The landmark of this site is a phenylalanine, an aromatic ring carried on a strand of the target between two isoleucines, with a pair of glutamates just beyond. The target is a bifunctional nuclease family protein from Calditrichota bacterium, possibly only one domain of it. The binder is a minibinder of 70 residues.

Every structure and every outcome below was computed by a structure prediction model, and none was measured in an assay. Whether any of these designs really binds is unknown.

Target sequence: MILKEIDGERTLPIIIGEYEAQSIALGLENIMPPRPITHDLLLNMLETLDAKIERVIISDLRSNTYYAIIQVRSQARMYDIDARPSDAIALAVRQNIQIFIEEEVMRKGAYDAK

Starting design: MYVEVEYIYLVFATKPNDKNLKKAIKKAIKFASDKDDDDDDDDDYIYRETLYDDDGKPFEVIILAKKLKQ

Folding the sequences together gives this model.
């Protein structure tokens, strides 16, 4: 998976599993399988609990591993949930949630064509 | 301080060993870099290319490119 920044040339390559890549593809194309897959189930659980995803952030790069935060609002309280980038993005693309990268993570991991 | 993501590129290879994935990723980074100018016929599309492994045998790379909605 490659993430490209807005108004810039930097791209962040993140290696993810085949299942997670397929799930992101389904979300991007608005394809709903006959049965909910893991990421659909997670959104259904959030909705049932009256919780909403506010944004997702690629928040850290440690020992060649990327980390993400899913920011969730429930009952006027904000929660930071640790996640794999692949899972965070799979949820975000299903609900058109903004995806962010910490500047330091982008600086460490990005390819710049300049 | 945060950087917002505009595009996602999903990269698939028919022979996804580590060496072939590195070749696929390098190709996809070039593709993503070349696409940020006035070349946006569509918000999303599928791109296919044949690459070659270290033995000179072909494998396919599929790039799904998507501009994220606001």
């Amino acid at each position: 998976m490659i993430l490209k920044e807005i108004d810039g040339e930097r791209t962040l390559p993140i290696i993810i599993g085949e299942y997670e890549a397929q799930s992101i593809a389904l979300g991007l194309e608005n394809i709903m399988p006959p049965r909910p897959i893991t990421h659909d189930l997670l959104l259904n659980m959030l909705e049932t609990l009256d919780a909403k995803i506010e944004r997702v952030i690629i928040s850290d790069l440690r020992s060649n591993t990327y980390y993400a935060i899913i920011q969730v609002r429930s009952q006027a309280r904000m929660y930071d949930i640790d996640a794999r980038p692949s899972d965070a993005i799979a949820l975000a693309v299903r609900q058109n949630i903004q995806i962010f990268i910490e500047e330091e993570v982008m600086r460490k991991g990005a390819y710049d064509a300049k | 301080m945060y950087v917002e993501v505009e595009y996602i590129y999903l990269v698939f290879a028919t022979k996804p060993n580590d060496k072939n994935l590195k070749k696929a990723i390098k190709k996809a980074i070039k593709f993503a870099s070349d696409k940020d100018d006035d070349d946006d016929d569509d918000d999303d599309y599928i791109y296919r290319e044949t690459l070659y492994d270290d033995d000179g045998k072909p494998f396919e790379v599929i790039i799904l490119a998507k501009k994220l909605k606001q």

The phenylalanine is the target's Phe100. In the starting design, the binder's Tyr2 and Glu4 both packed against it. The binder's first strand and the loop after it paired, backbone to backbone, with the target's Ile99, Ile101 and Glu103. Its second strand paired with Ile2 and Lys4, and sent Ile8 and Leu10 into a greasy patch formed by the target's Met1, Leu3, Ile24, Ala25 and Leu28. A binder helix lay nearby, with Ile25 on the target's Ile15, Ile29 on Pro13 and Tyr111, and Asp36 in a salt bridge with Lys4.

In each trial, one or more mutations were made in the parent, meaning the best design so far. A variant replaced the parent only if it ranked better.

## Trial 1: positions 4 and 10

The mutations were Glu4 to Asp and Leu10 to Glu. Glu4 hydrogen-bonded to the target's Gln98, packed on Phe100 and paired through its backbone with Ile6. Leu10 was buried against Met1, Ile24, Ala25 and Leu28. The variant scored far below the parent, which was kept. The model gave no placement trustworthy enough to read new contacts from. A likely reason is the charge that Glu10 would bring to a nonpolar patch, though the two mutations were not separated.

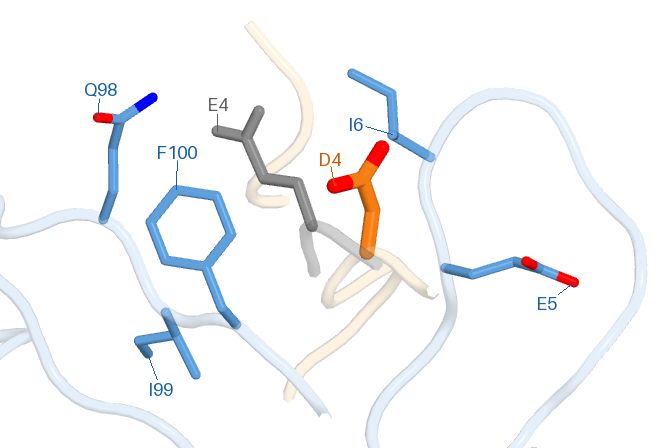
Glu4 to Asp, laid onto the parent's pose, with the old side chain in gray, the new one in orange and the target's Glu5, Ile6, Gln98, Ile99 and Phe100 in blue. Only one of the repeated predictions is pictured each time, with dashes for its possible hydrogen bonds; the discussion ignores those that don't recur across predictions.

## Trial 2: positions 4, 8, 28 and 35

Glu4 to Phe was combined with Ile8 to Leu, Ala28 to Val and Lys35 to Asn. In the parent, Ile8 packed on the target's Met1, Leu3 and Leu28, Ala28 only grazed Ile2, and Lys35 had no steady contact. Predicted binding was reduced, and the parent stood. Phe4 kept the backbone pairing with Ile6 and packed on Ile6, Gln98 and Phe100, but the hydrogen bond to Gln98 was gone. Leu8 touched Ile24 instead of Leu28, and Val28 now packed on Ile2. With contacts both gained and lost, the cause cannot be assigned.

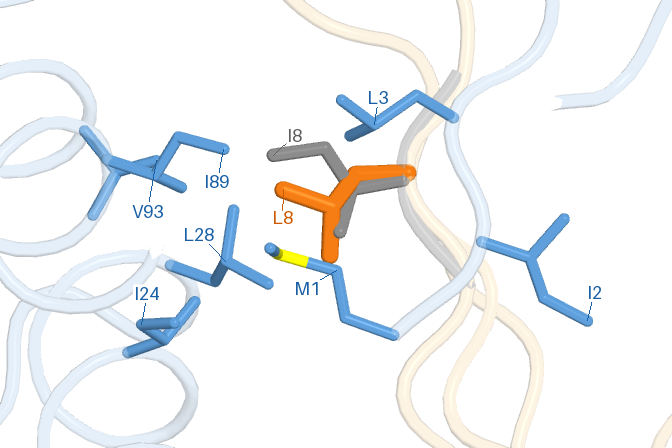
Ile8 to Leu, beside the target's Met1, Ile2, Leu3, Ile24, Leu28, Ile89 and Val93.

## Trial 3: position 8

Here a single mutation, Ile8 to Pro, was made in the middle of the second strand, where Ile8 packed on the target's Met1, Leu3 and Leu28. By the score the variant was far inferior, so the parent did not change. No reliable pose emerged to show what Pro8 would touch. Proline has no backbone N-H to offer and fits poorly within strands, so it probably disturbed the strand that carries this side of the interface.

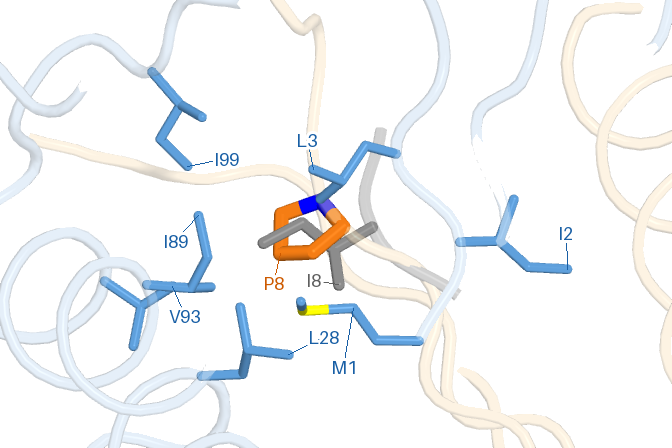
Ile8 to Pro, with the target's Met1, Ile2, Leu3, Leu28, Ile89, Val93 and Ile99.

## Trial 4: positions 2, 4, 9 and 32

Four mutations were combined: Tyr2 to Ile, Glu4 to Arg, Tyr9 to Asn and Ala32 to Gly. Tyr2 packed on the target's Ile57, Phe100 and Glu102. Tyr9 paired with Ile2 through its backbone and packed on Ile2 and Lys4, and the backbone of Ala32 hydrogen-bonded to Lys4. The set ranked far worse than the parent, which remained in place. Ile2 of the binder lost Ile57, Asn9 lost its packing on Lys4, and Gly32 made no steady contact. Arg4 still packed on Ile6, Gln98 and Phe100. Smaller side chains at positions 2 and 9 may have covered the target less well, but no single mutation can be blamed.

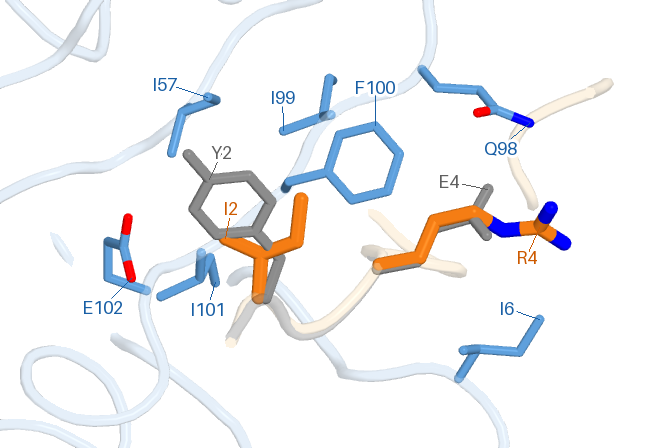
Glu4 to Arg and Tyr2 to Ile, around the target's Ile6, Ile57, Gln98, Ile99, Phe100, Ile101 and Glu102.

## Trial 5: positions 5, 8, 9 and 25

Val5 to Ala, Ile8 to Leu, Tyr9 to Leu and Ile25 to Val were made together. Val5 packed on the target's Leu3, Ile99 and Ile101 while pairing with Ile99; Ile25 packed on Ile15. Predicted binding was again reduced, and the parent carried on. Ala5 kept its pairing but no longer reached Ile101, Leu9 no longer packed on Lys4, and Val25 merely skimmed Ile2 and Pro13. Three of the four side chains had become smaller, which probably left the nonpolar surface less well filled.

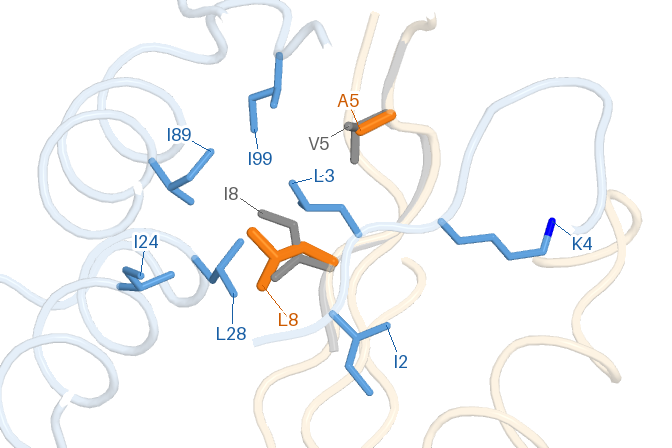
Ile8 to Leu and Val5 to Ala, near the target's Ile2, Leu3, Lys4, Ile24, Leu28, Ile89 and Ile99.

## Trial 6: positions 4, 10, 29 and 33

The mutations were Glu4 to Tyr, Leu10 to Ile, Ile29 to Trp and Ser33 to Met. Ile29 packed on the target's Pro13 and Tyr111, while Ser33 had only marginal contacts. This variant fell far below the parent, which was retained. Tyr4 packed on Ile6, Gln98 and Phe100, Ile10 gave up Ala25 and Leu28 for Ala21, and Trp29 exchanged Pro13 for Thr11 and Ala113. Met33 settled on Glu9. The contacts were rearranged rather than missing, so they do not explain so large a drop.

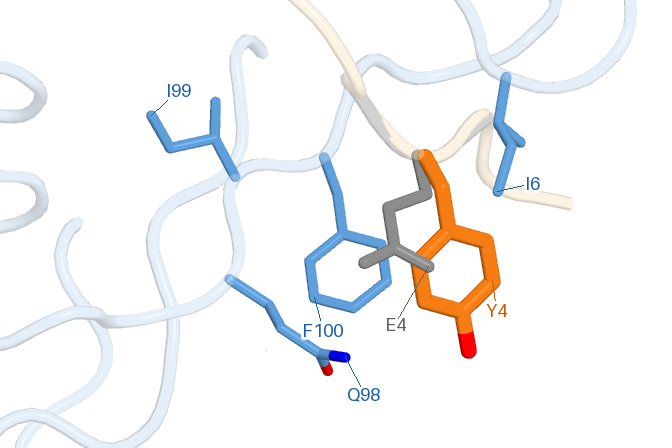
Glu4 to Tyr, facing the target's Ile6, Gln98, Ile99 and Phe100.

## Trial 7: positions 10, 11, 29 and 36

Leu10 to Ile came with Val11 to Leu, Ile29 to Tyr and Asp36 to Gln. Val11 only brushed the target's Ile2. Asp36 held a salt bridge with Lys4, although the like charge of Glu9 was close by. The variant ranked worse, leaving the parent unchanged. Leu11 now packed on Ile2, but Ile10 lost Ala25 and Leu28, Tyr29 lost Pro13, and Gln36 had no steady contact. Neutral glutamine cannot form a salt bridge with Lys4, which may be part of the cost.

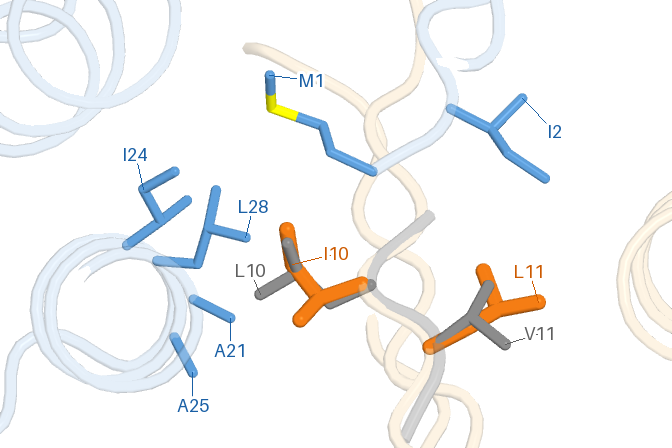
Leu10 to Ile and Val11 to Leu, against the target's Met1, Ile2, Ala21, Ile24, Ala25 and Leu28.

## Trial 8: positions 3, 9, 68 and 69

This set was Val3 to Leu, Tyr9 to Ile, Leu68 to Phe and Lys69 to Phe. Val3 packed on the target's Glu5 and Glu103 and paired with Ile101, while Leu68 and Lys69 had only slight contacts. By the score it was inferior, and the parent was kept. Phe68 packed on Val93, Asn96, Ile97 and Ile99, and Leu3 reached Met106. Against that, Leu3 lost Glu5, Ile9 lost Lys4, and Phe69 touched nothing steadily. More nonpolar contact near the chain's end did not bring a better prediction, and the contacts do not say why.

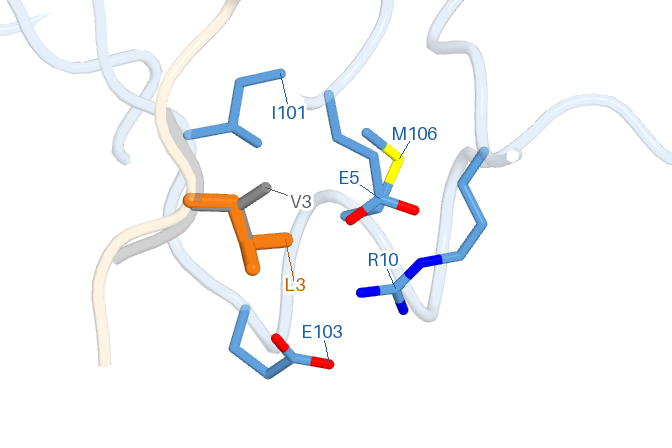
Val3 to Leu, with the target's Glu5, Arg10, Ile101, Glu103 and Met106.

## Trial 9: positions 4, 6, 11 and 28

Glu4 to Ser, Glu6 to Met, Val11 to Ala and Ala28 to Gly were tried together. Glu6 paired with the target's Lys4 through its backbone and packed on Ile6. The outcome was a score below the parent's, and nothing was carried forward. Ser4 kept the pairing with Ile6 and still packed on Phe100, but had lost Gln98. Met6 preserved both contacts of Glu6, and Ala11 had no steady contact. Small side chains at positions 4 and 11 probably offered less packing, though their separate effects are unknown.

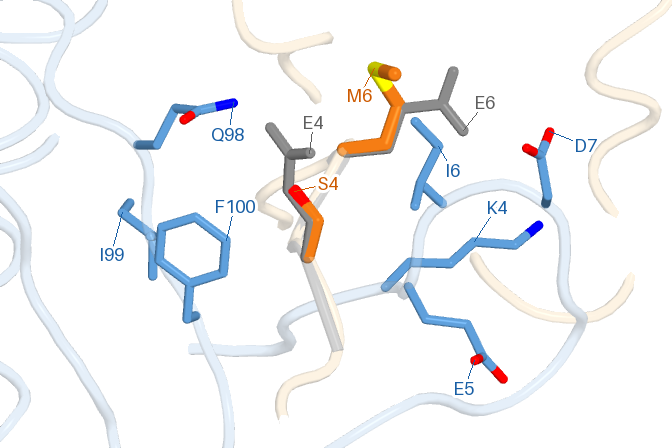
Glu4 to Ser and Glu6 to Met, by the target's Lys4, Glu5, Ile6, Asp7, Gln98, Ile99 and Phe100.

## Trial 10: positions 6 and 9

Two mutations were made, Glu6 to Gln and Tyr9 to His. Glu6 paired with the target's Lys4 and packed on Ile6; Tyr9 paired with Ile2 and packed on Ile2 and Lys4. The parent was not replaced, since predicted binding was reduced. Gln6 kept both contacts of Glu6. The His9 side chain formed a hydrogen bond to the backbone of Ile2, but its packing on Ile2 and Lys4 disappeared. Histidine's smaller, more polar ring may be a poorer cover here than tyrosine's.

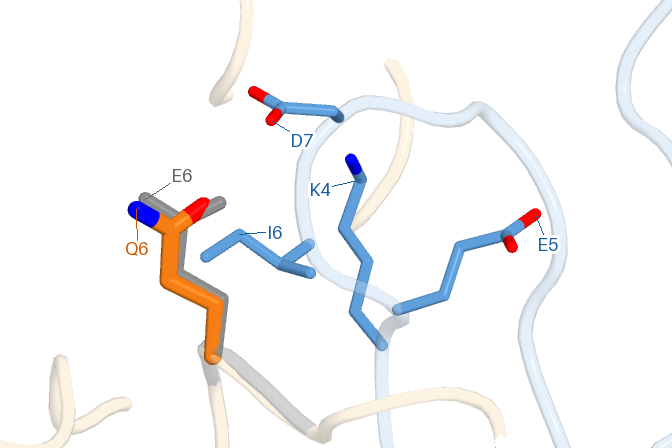
Glu6 to Gln, near the target's Lys4, Glu5, Ile6 and Asp7.

## Trial 11: position 4

Glu4 to Leu was made alone. In the parent, Glu4 hydrogen-bonded to the target's Gln98, packed on Phe100 and paired through its backbone with Ile6. This time predicted binding was improved, and the Leu4 design became the parent. Leu4 kept the backbone pairing and packed on Ile6, Gln98 and Phe100, at the price of the hydrogen bond to Gln98. An uncharged, nonpolar side chain is probably better suited than a carboxylate to lying against Ile6 and Phe100.

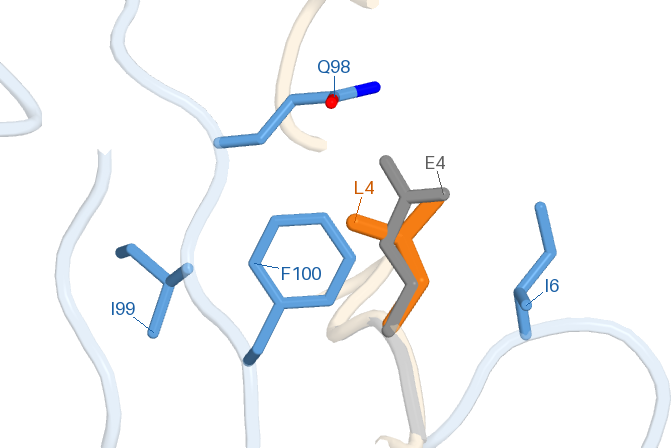
Glu4 to Leu, over the target's Ile6, Gln98, Ile99 and Phe100.

## Trial 12: position 1

Met1 to Ser was the only mutation. The binder's Met1 touched the target through its backbone, paired with Glu103. Predicted binding was essentially unchanged, so the parent stayed. Ser1 kept the same backbone pairing. Since no side-chain contact was at stake, the small effect is unsurprising.

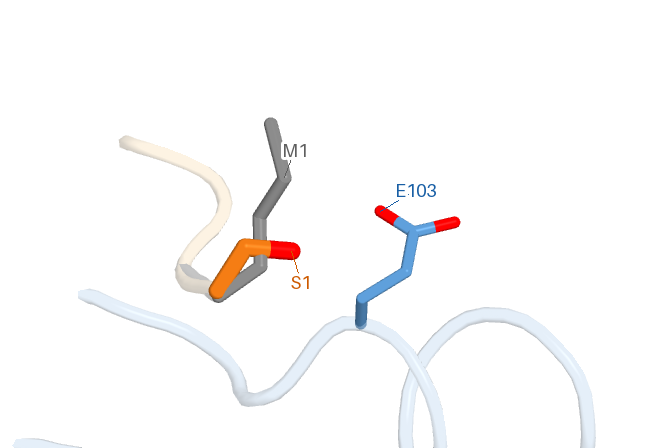
Met1 to Ser, at the target's Glu103.

## Trial 13: positions 1, 4, 6 and 29

Met1 to Gly, Leu4 to Phe, Glu6 to Thr and Ile29 to Lys were combined. Leu4 packed on the target's Ile6, Gln98 and Phe100, and Ile29 on Pro13 and Tyr111. The variant ranked far worse, and the parent with Leu4 was retained. Phe4 showed the same contacts as Leu4, and Gly1 and Thr6 kept those of their predecessors. Lys29 lost Tyr111. A charged side chain in place of a nonpolar one at position 29 is a plausible contributor, but the set does not isolate it.

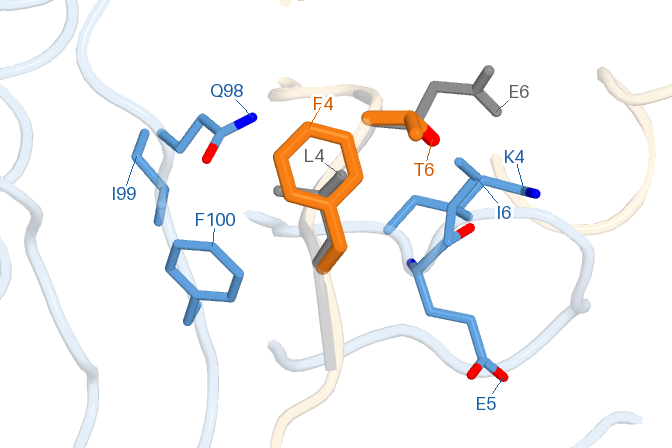
Leu4 to Phe and Glu6 to Thr, alongside the target's Lys4, Glu5, Ile6, Gln98, Ile99 and Phe100.

## Trial 14: positions 2 and 9

Tyr2 to Met was paired with Tyr9 to Trp. Tyr2 packed on the target's Ile57, Phe100 and Glu102, and Tyr9 on Ile2 and Lys4. By the score the result was far inferior, and the parent held its place. Yet Met2 and Trp9 kept every contact of the tyrosines they replaced. Elsewhere, Val3 lost Glu103 and Ala32 lost its backbone hydrogen bond to Lys4. These modest losses do not account for the size of the drop.

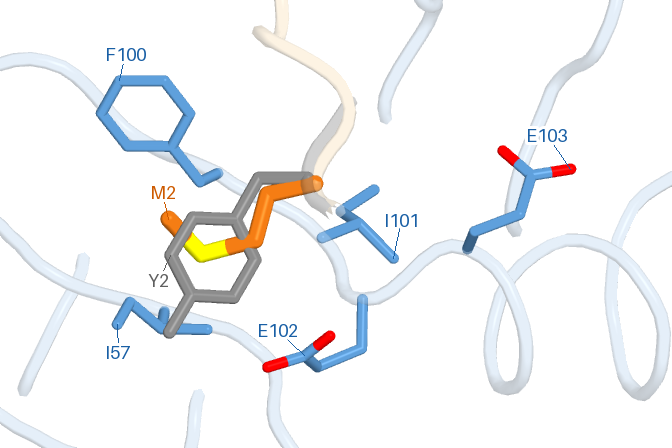
Tyr2 to Met, among the target's Ile57, Phe100, Ile101, Glu102 and Glu103.

## Trial 15: position 25

Ile25 to Leu was made alone on the binder's helix, where Ile25 packed on the target's Ile15. The score was about level with the parent's, and the mutation was not carried forward. Leu25 packed on Ile2 and Pro13 instead. One nonpolar contact set had replaced another, which may be why the two designs came out so close.

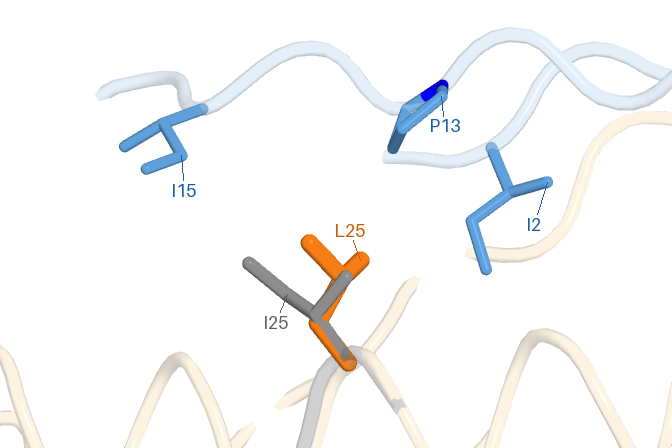
Ile25 to Leu, beside the target's Ile2, Pro13 and Ile15.

## Trial 16: positions 32 and 34

Ala32 to Ile was joined by Asp34 to Glu. Ala32 met the target only through a backbone hydrogen bond to Lys4, and Asp34 had no steady contact. The pair ranked better than the parent and took its place. Ile32 packed on Ile2 and Lys4, although the backbone hydrogen bond was no longer seen, and Glu34 still touched nothing steadily. The larger nonpolar side chain at position 32 is the likelier source of the gain, but the two mutations were never tested apart.

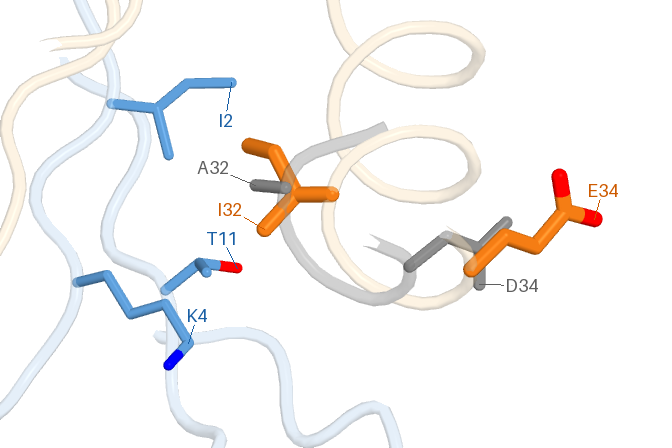
Ala32 to Ile and Asp34 to Glu, with the target's Ile2, Lys4 and Thr11.

## Trial 17: position 2

Tyr2 to Trp was tested alone. Tyr2 packed on the target's Ile57, Phe100 and Glu102. Predicted binding was unchanged, or nearly so, and the parent kept Tyr2. Trp2 held all three contacts, added packing on Arg55 and formed a hydrogen bond to Glu102. Both residues are large and aromatic, which may explain why they ranked alike, but the extra contacts earned no visible gain.

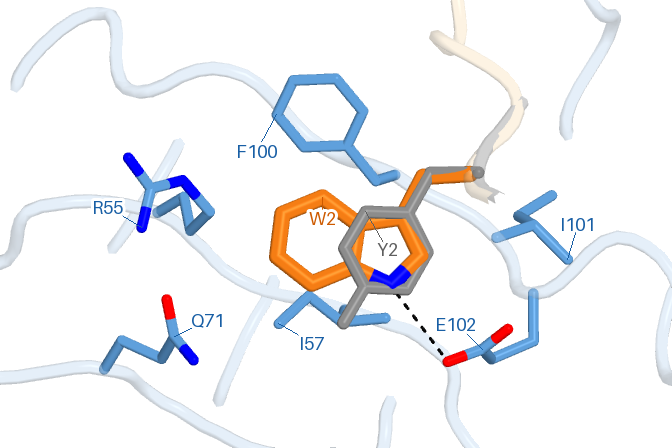
Tyr2 to Trp, surrounded by the target's Arg55, Ile57, Gln71, Phe100, Ile101 and Glu102.

## Trial 18: positions 1, 21, 25 and 29

Met1 to Ser, Leu21 to Ile, Ile25 to Leu and Ile29 to Leu were made together. In the parent, Met1 paired with the target's Glu103, Leu21 had no steady contact, Ile25 packed on Pro13 and Ile15, and Ile29 packed on Tyr111. The variant was superior by the score, and all four mutations were carried forward. Ser1 kept its pairing and Ile21 remained without contact. Leu25 packed on Ile2 and Pro13, and Leu29 on Ile2, Pro13 and Tyr111. The wider nonpolar contact of Leu29 may have helped, but the credit belongs to the set.

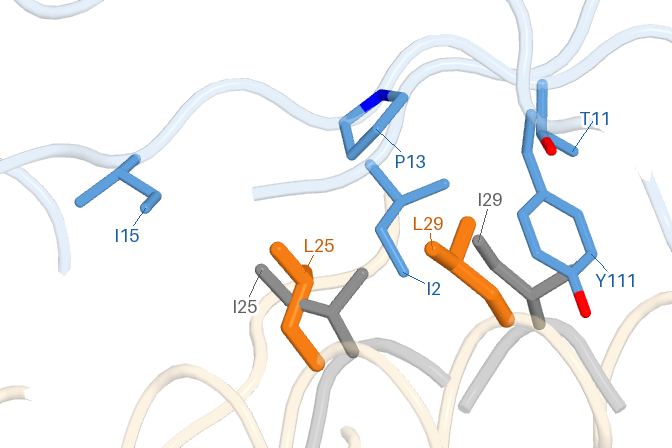
Ile29 to Leu and Ile25 to Leu, near the target's Ile2, Thr11, Pro13, Ile15 and Tyr111.

## The final design

The design from trial 18 was the best overall, and it ranked far better than the starting design. It carries Ser1, Leu4, Ile21, Leu25, Leu29, Ile32 and Glu34, and its interface was predicted with confidence.

Final design: SYVLVEYIYLVFATKPNDKNIKKALKKALKFISEKDDDDDDDDDYIYRETLYDDDGKPFEVIILAKKLKQ

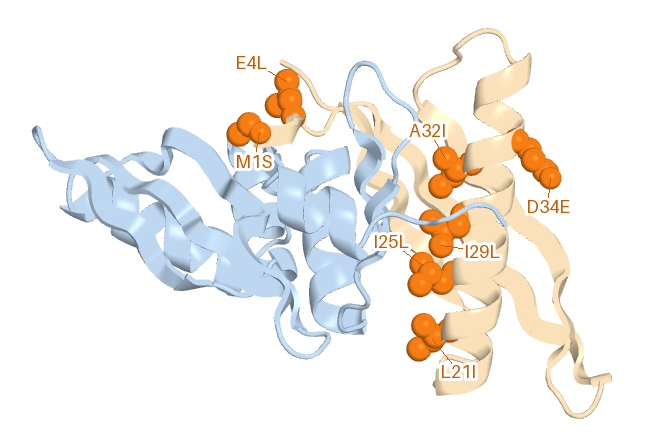
The whole final complex, with the target in pale blue, the binder in pale orange and the side chains that differ from the start as orange spheres.

## What this target wants from a binder

The predictions favor a binder that pairs its strands with the target's two exposed stretches, Ile2 to Ile6 and Ile99 to Glu103, and fills the spaces between with nonpolar side chains.

Position 4, next to Phe100, carries the clearest lesson, because Glu to Leu improved the prediction on its own. Asp, Phe, Arg, Tyr and Ser all appeared in sets that ranked worse, so none of them was judged alone. Leucine is the favored choice, even without the hydrogen bond to Gln98.

Position 2 favors a large aromatic side chain, with Tyr and Trp about equal. Ile and Met appeared only in losing sets. At position 9, Tyr was never bettered by Asn, Leu, Ile, His or Trp, though each was tried alongside other mutations.

Positions 8 and 10 face the greasy patch around Met1, Leu3, Ile24 and Leu28. The predictions favor keeping Ile8 and Leu10. Proline at position 8 is the one clear thing to avoid, and a charge at position 10 looks unwise, though it was not tested alone.

On the helix, positions 25, 29 and 32 favor medium-sized nonpolar residues that reach Ile2 and Pro13. Leu25 alone changed little, and Leu29 and Ile32 succeeded only in company. Trp, Tyr and Lys at position 29 belonged to sets that ranked worse. Asp36 is worth keeping for its salt bridge with Lys4, on the weaker evidence of one mixed set.

Position 1 tolerates Ser, since its contact is through the backbone. Last, added contacts are not a goal in themselves: Trp2 and Phe68 both gained them, and neither variant ranked better.